# Designing a minibinder for a Neisseriaceae immunity protein

The target is an Immunity protein 63 domain-containing protein from Neisseriaceae, possibly a single domain of it. All structures and binding effects here are computed predictions, not experimental findings.

Target: MIDINKFKKNGISDSEIQDVLSIKPEDFTIIKLISPCIIHDEIVIGYDCTYPIIVKLEGIFIHEEHNYRFVNSNTMSFLNCLAKYSEYCSNIVNYENNDELFILKIVKNYIEEMKNYDPKAFSNAQCYWAIIAQQMIDGNL

Starting design, a 68-residue minibinder: MSPEVRARIDELDAERRALVARGENAIPVVEEMLEVLKVYKKKHPGDPEAIYVMRMVHYLLDEARAAA

A model of the two together, with the target as the first chain:
Amino acid sequence: MIDINKFKKNGISDSEIQDVLSIKPEDFTIIKLISPCIIHDEIVIGYDCTYPIIVKLEGIFIHEEHNYRFVNSNTMSFLNCLAKYSEYCSNIVNYENNDELFILKIVKNYIEEMKNYDPKAFSNAQCYWAIIAQQMIDGNL
Amino acid sequence: MSPEVRARIDELDAERRALVARGENAIPVVEEMLEVLKVYKKKHPGDPEAIYVMRMVHYLLDEARAAA
């Protein structure tokens, strides 16, 4: 289905290719994963709303309307951060009636776990996960 | 997501589109959409529809700020 020569022409390692090819369709709420495919000459692995998540040699990016925003250093780090966000969503329902300071502590703990998976994903405020983390902290996500 | 919150978000989105069509600042309306969702999320923290809509509203806010 997907042409592995596209990966090789872009210099993507055999290990990274295998991680990408292991992705199965799954809805993680903020991001919907798809079976990897080539769309407009890009390797697409998912979407945040209408914006594709793409695999490049330099890492994982989201193709927004006028720019590419850095998401993660590699596919496995992306999947780990996404799974941690999903875990947060499942867990937070148990704390519906807790005070806001307690909820914020839980939110910050999940963000720290994501940072441990991929510190580069939080290296500046314009990184995708840094934006998501701030929205979580603000109570807006 | 509750039908009441969905209807309010739809109403605000219609107001946003009207402001954009007139070349007017939509930021306050988009901020109100986010506030409605934030209040709802406190009562329903794991609602997948609300989370998805919040992501869309954040993109709408970026768009409104770029136009201002």

The binder's second helix lies along target residues D138 to L141, with binder K42 reaching target E100. The following loop rests near target I92 and E96. The third helix sets R55 and Y59 beside target D48, and H58 beside target N140. Each mutant is compared with the parent sequence, the best design so far.

## 1. K38P and H58Q

Binder K38 and H58 hydrogen-bond to the target backbone at D138 and N140, respectively. In terms of binding, these edits presumably make the binder far inferior to the parent sequence. No reliable pose emerges. Proline may disrupt the second helix, but the effects cannot be separated.

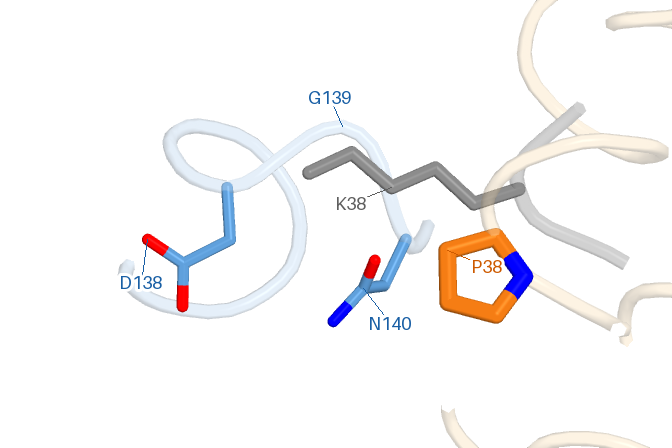
K38P near target D138, G139 and N140, with the old side chain gray, the new one orange and target residues blue. The close-ups each come from a single predicted structure, whose polar contacts are dashed; only those that persist from model to model count as bonds in the text.

## 2. K38R, Y52F and R55W

Binder K38 contacts target D138 and G139, and Y52 touches target C49. Binder R55 forms a salt bridge with target D48 and a hydrogen bond with Q135, amid I30, I132 and L141. Predicted affinity after these edits is sharply reduced. The placement is uncertain; bulky, uncharged tryptophan at 55 is one suspect.

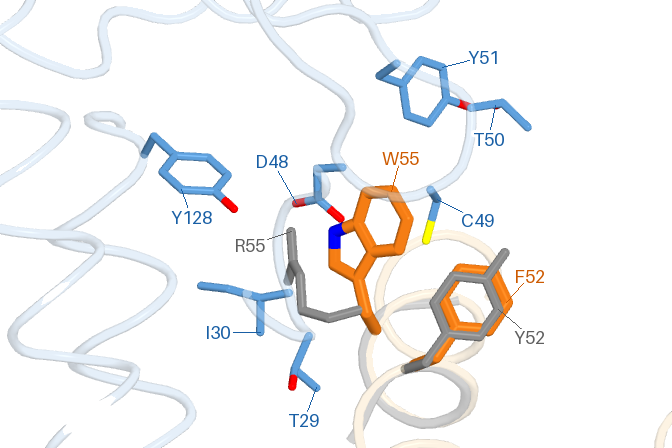
R55W and Y52F, overlaid on the parent pose, near target I30, D48 and C49.

## 3. R55E

This edit alone reverses the binder charge facing target D48. The mutant is predicted to perform far worse than the parent sequence. It finds no dependable pose, probably because glutamate replaces attraction to D48 with repulsion.

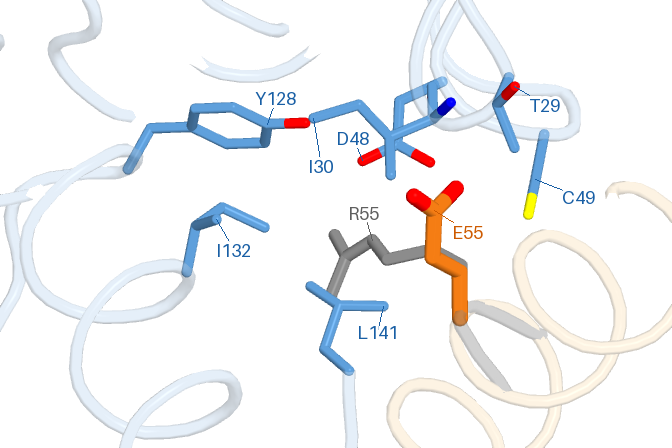
R55E, overlaid on the parent pose, near target I30, D48 and I132.

## 4. Y52R

Binder Y52 leans against target C49. With Y52R, the binder is expected to hold the target more firmly, and this becomes the parent sequence. Arginine forms a salt bridge with target D27 and lies against T29. Reaching a previously unpaired acid likely explains the gain.

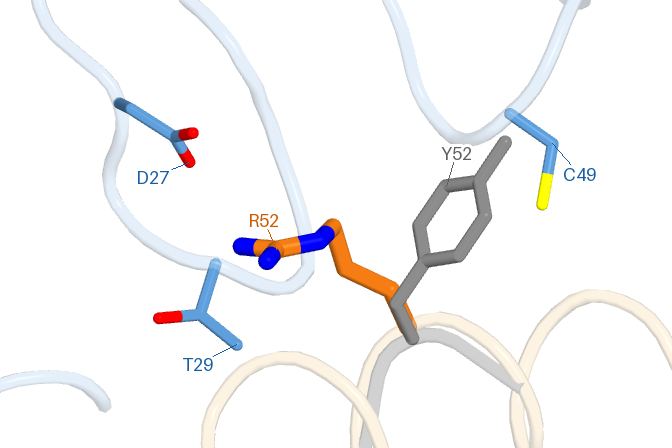
Y52R with target D27, T29 and C49.

## 5. R52W and Y59A

Binder R52 pairs with target D27, while Y59 hydrogen-bonds to target D48 and contacts C49, Y51 and E64. These edits presumably leave binding far inferior to the parent's. The pose is unresolved. Losing the charge, the aromatic ring or both could be responsible.

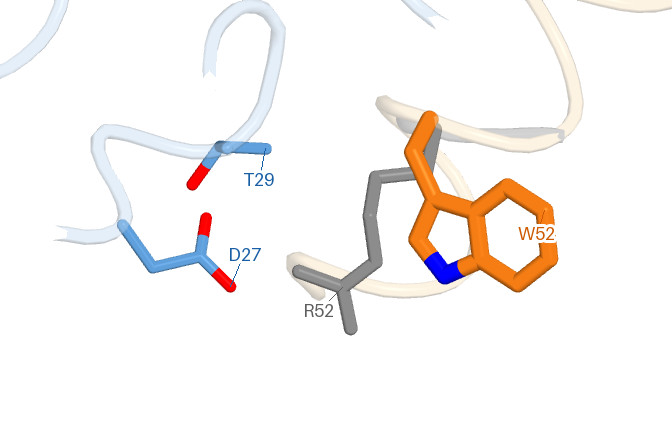
R52W, overlaid on the parent pose, near target D27 and T29.

## 6. R55K

Binder R55 engages target D48, Q135 and the surrounding hydrophobic residues. Computed affinity after R55K falls steeply. Lysine keeps only the D48 salt bridge, and binder L34, K38 and R52 also lose contacts. In this sequence, charge alone seems insufficient without the accompanying packing.

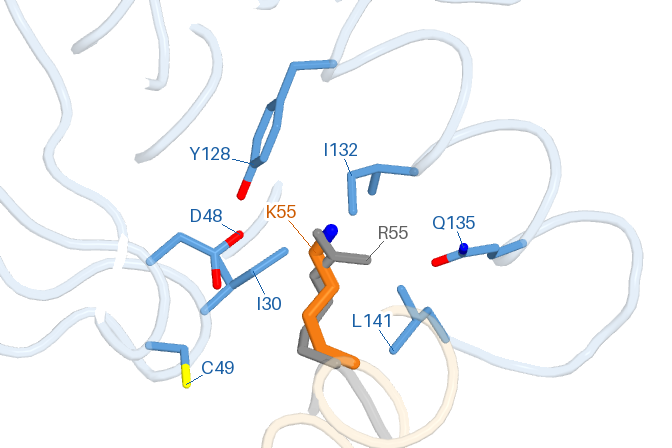
R55K with target I30, D48, I132, Q135 and L141.

## 7. P45L and H58N

Binder P45 now touches target I92 and V93; H58 contacts target Q135 and N140, bonding to the latter's backbone. The mutant performs better in the model and becomes the parent sequence. Leucine reaches target I92, E96 and I103, while asparagine preserves the backbone bond. Better hydrophobic coverage may help, though neither edit is isolated.

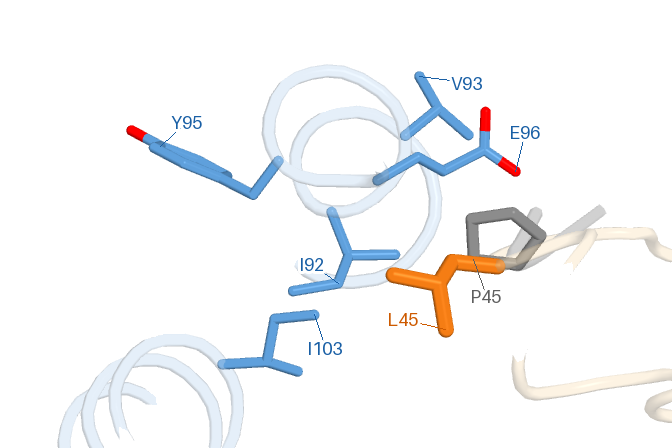
P45L with target I92, V93, E96 and I103.

## 8. H44F, L45I and Y59M

Binder H44 grazes target E96, L45 covers target I92 and I103, and Y59 bonds to target D48. With these edits, the binder is predicted to hold the target much less firmly. No trustworthy pose appears. Methionine lacks tyrosine's hydroxyl, but either loop edit could also matter.

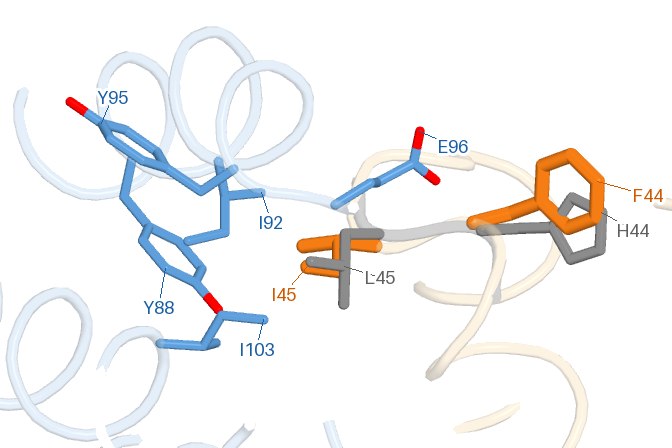
L45I and H44F, overlaid on the parent pose, near target I92, E96 and I103.

## 9. N58D

Binder N58 hydrogen-bonds to the backbone of target N140. For binding, N58D presumably makes the design inferior to the parent sequence. Aspartate still touches target Q135, but the bond disappears and nearby contacts shift. The site probably needs a hydrogen-bond donor, which histidine and asparagine supply and charged aspartate cannot.

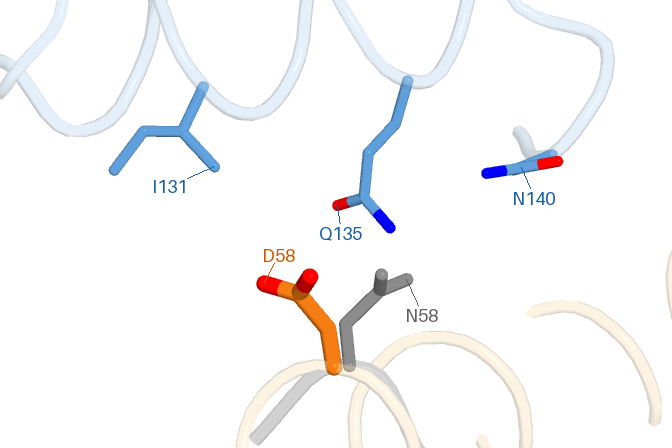
N58D with target I131, Q135 and N140.

## 10. M56R

Binder M56 only brushes target C49 in this parent. Predicted affinity after M56R is essentially unchanged, so methionine stays. Arginine makes the same faint contact, suggesting that added positive charge does little without a partner.

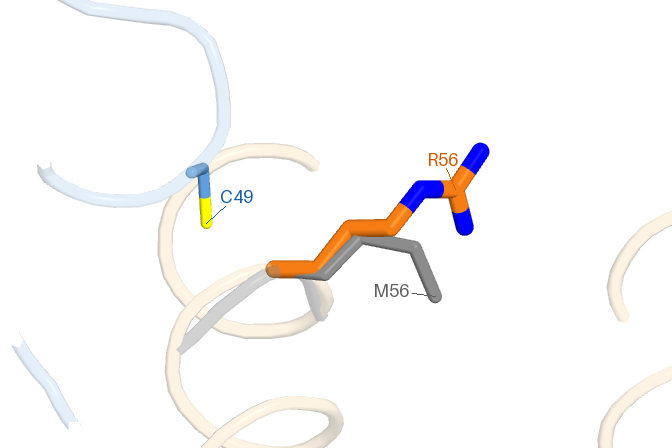
M56R beside target C49.

## 11. L45P, N58D and Y59H

Binder L45 covers target I92 and I103, N58 bonds to target N140, and Y59 spans target D48 to E64. The mutant is modelled as performing far worse than the parent sequence. Proline merely skims target V93 and E96, and aspartate again loses the backbone bond. Histidine keeps the D48 bond but leaves E64, which binder D62 now approaches with like charge. The drop exceeds that of N58D alone, so the other edits probably add to it.

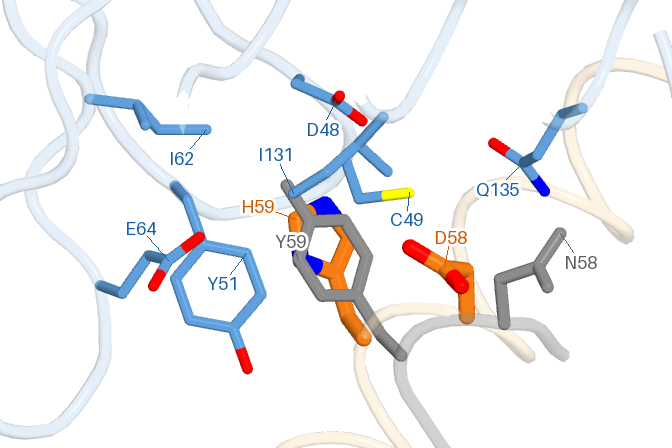
Y59H and N58D with target D48, Y51, E64 and Q135.

## 12. K42E and P48G

Binder K42 forms a salt bridge with target E100, and binder P48 lightly touches target T29. With these edits, the predicted hold is much weaker. Glutamate has no stable partner, while glycine stays near T29. Charge reversal is a likely cause, though glycine may also loosen the third helix.

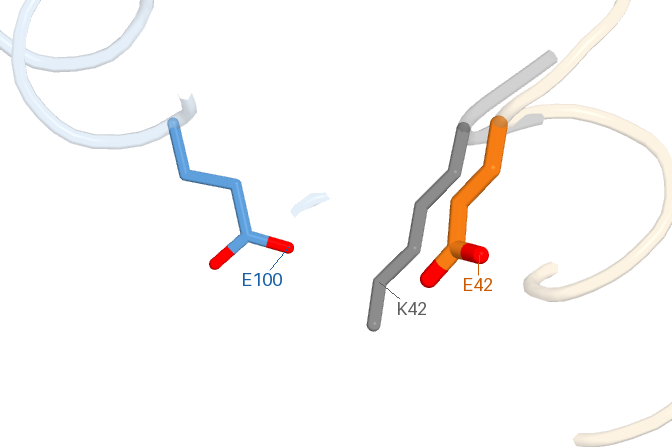
K42E near target E100.

## 13. H44S and R55E

Binder H44 sits at the edge of target E96, and R55 pairs with target D48. These edits presumably make binding far inferior to the parent's. No convincing pose forms. R55E did this alone earlier, so we learn little about serine.

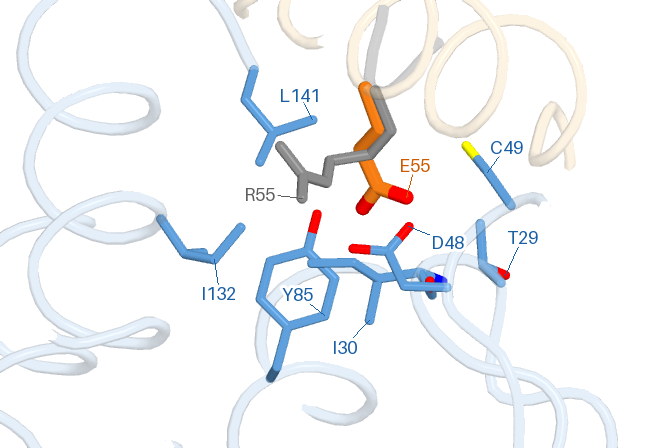
R55E, overlaid on the parent pose, near target I30, D48 and L141.

## 14. M56L

Binder M56 has only marginal contact with target C49. Expected affinity after M56L is about the same, and the parent sequence stands. Leucine is just as peripheral, suggesting a tolerant position.

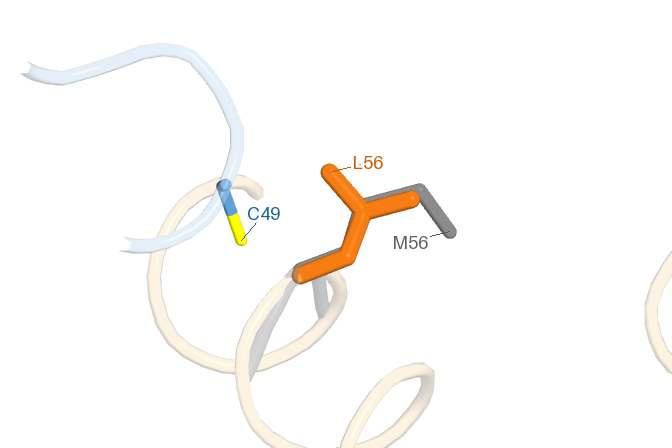
M56L beside target C49.

## 15. H44L

Binder H44 just reaches target E96. The H44L mutant is predicted to perform far worse than the parent sequence. Leucine makes no lasting contact, and binder L34 and K38 lose their hold on target D138 to N140. Histidine's faint contact does not explain so large an effect; it may help shape the loop.

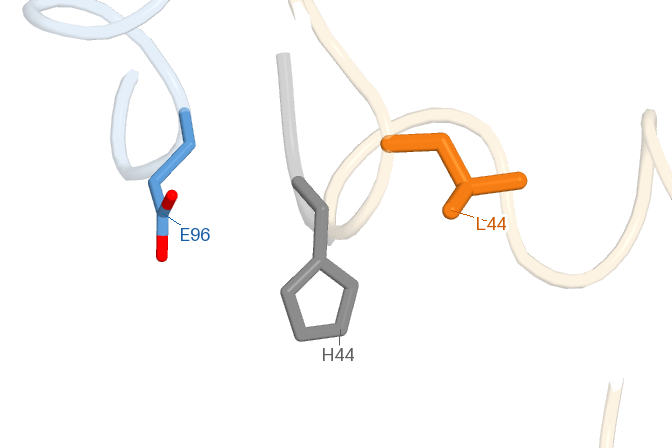
H44L near target E96.

## 16. K42R, P48L and R55K

Binder K42 pairs with target E100, P48 grazes target T29, and R55 engages target D48 and its neighbours. With these edits, the binder is expected to hold the target more firmly, and all three are kept. R42 retains the salt bridge and adds hydrogen bonds to the backbone of target E96 and N98. Binder L48 skims target T29 and C89. Unlike in mutant 6, K55 lies against target I30, I132 and L141 while pairing with D48. Lysine's fit therefore seems to depend on context, and no single edit can take the credit.

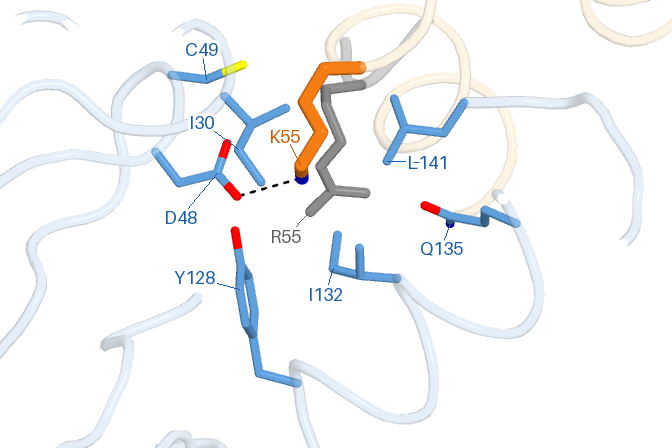
R55K with target I30, D48, I132 and L141.

## What the predictions favor

Mutant 16 is the best design overall. It carries K42R, P45L, P48L, Y52R, R55K and H58N, has a confidently modelled interface, and is predicted to bind far better than the start.

Final design: MSPEVRARIDELDAERRALVARGENAIPVVEEMLEVLKVYKRKHLGDLEAIRVMKMVNYLLDEARAAA

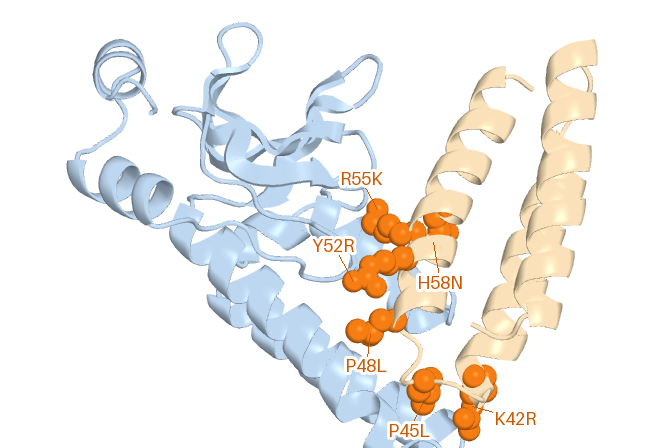
The final complex, with the target pale blue, the binder pale orange and side chains that differ from the start as orange spheres.

The predictions favor positive side chains at binder positions 42, 52 and 55, facing target E100, D27 and D48. Position 55 also needs to nestle among target I30, I132 and L141. Leucine at 45 appears to suit target I92, a hydrogen-bond donor at 58 suits the N140 backbone, and tyrosine at 59 suits target D48, C49 and Y51. Binder L34, K38, K41, I51 and M54 cover the target's end, D138 to L141, while position 56 accepts varied side chains.

The models argue against acids at 55 and 58, and probably at 42. Proline at 38 and replacements for Y59 are suspect, though tested only in combination. Binder H44 is best retained, despite how little of the target it touches.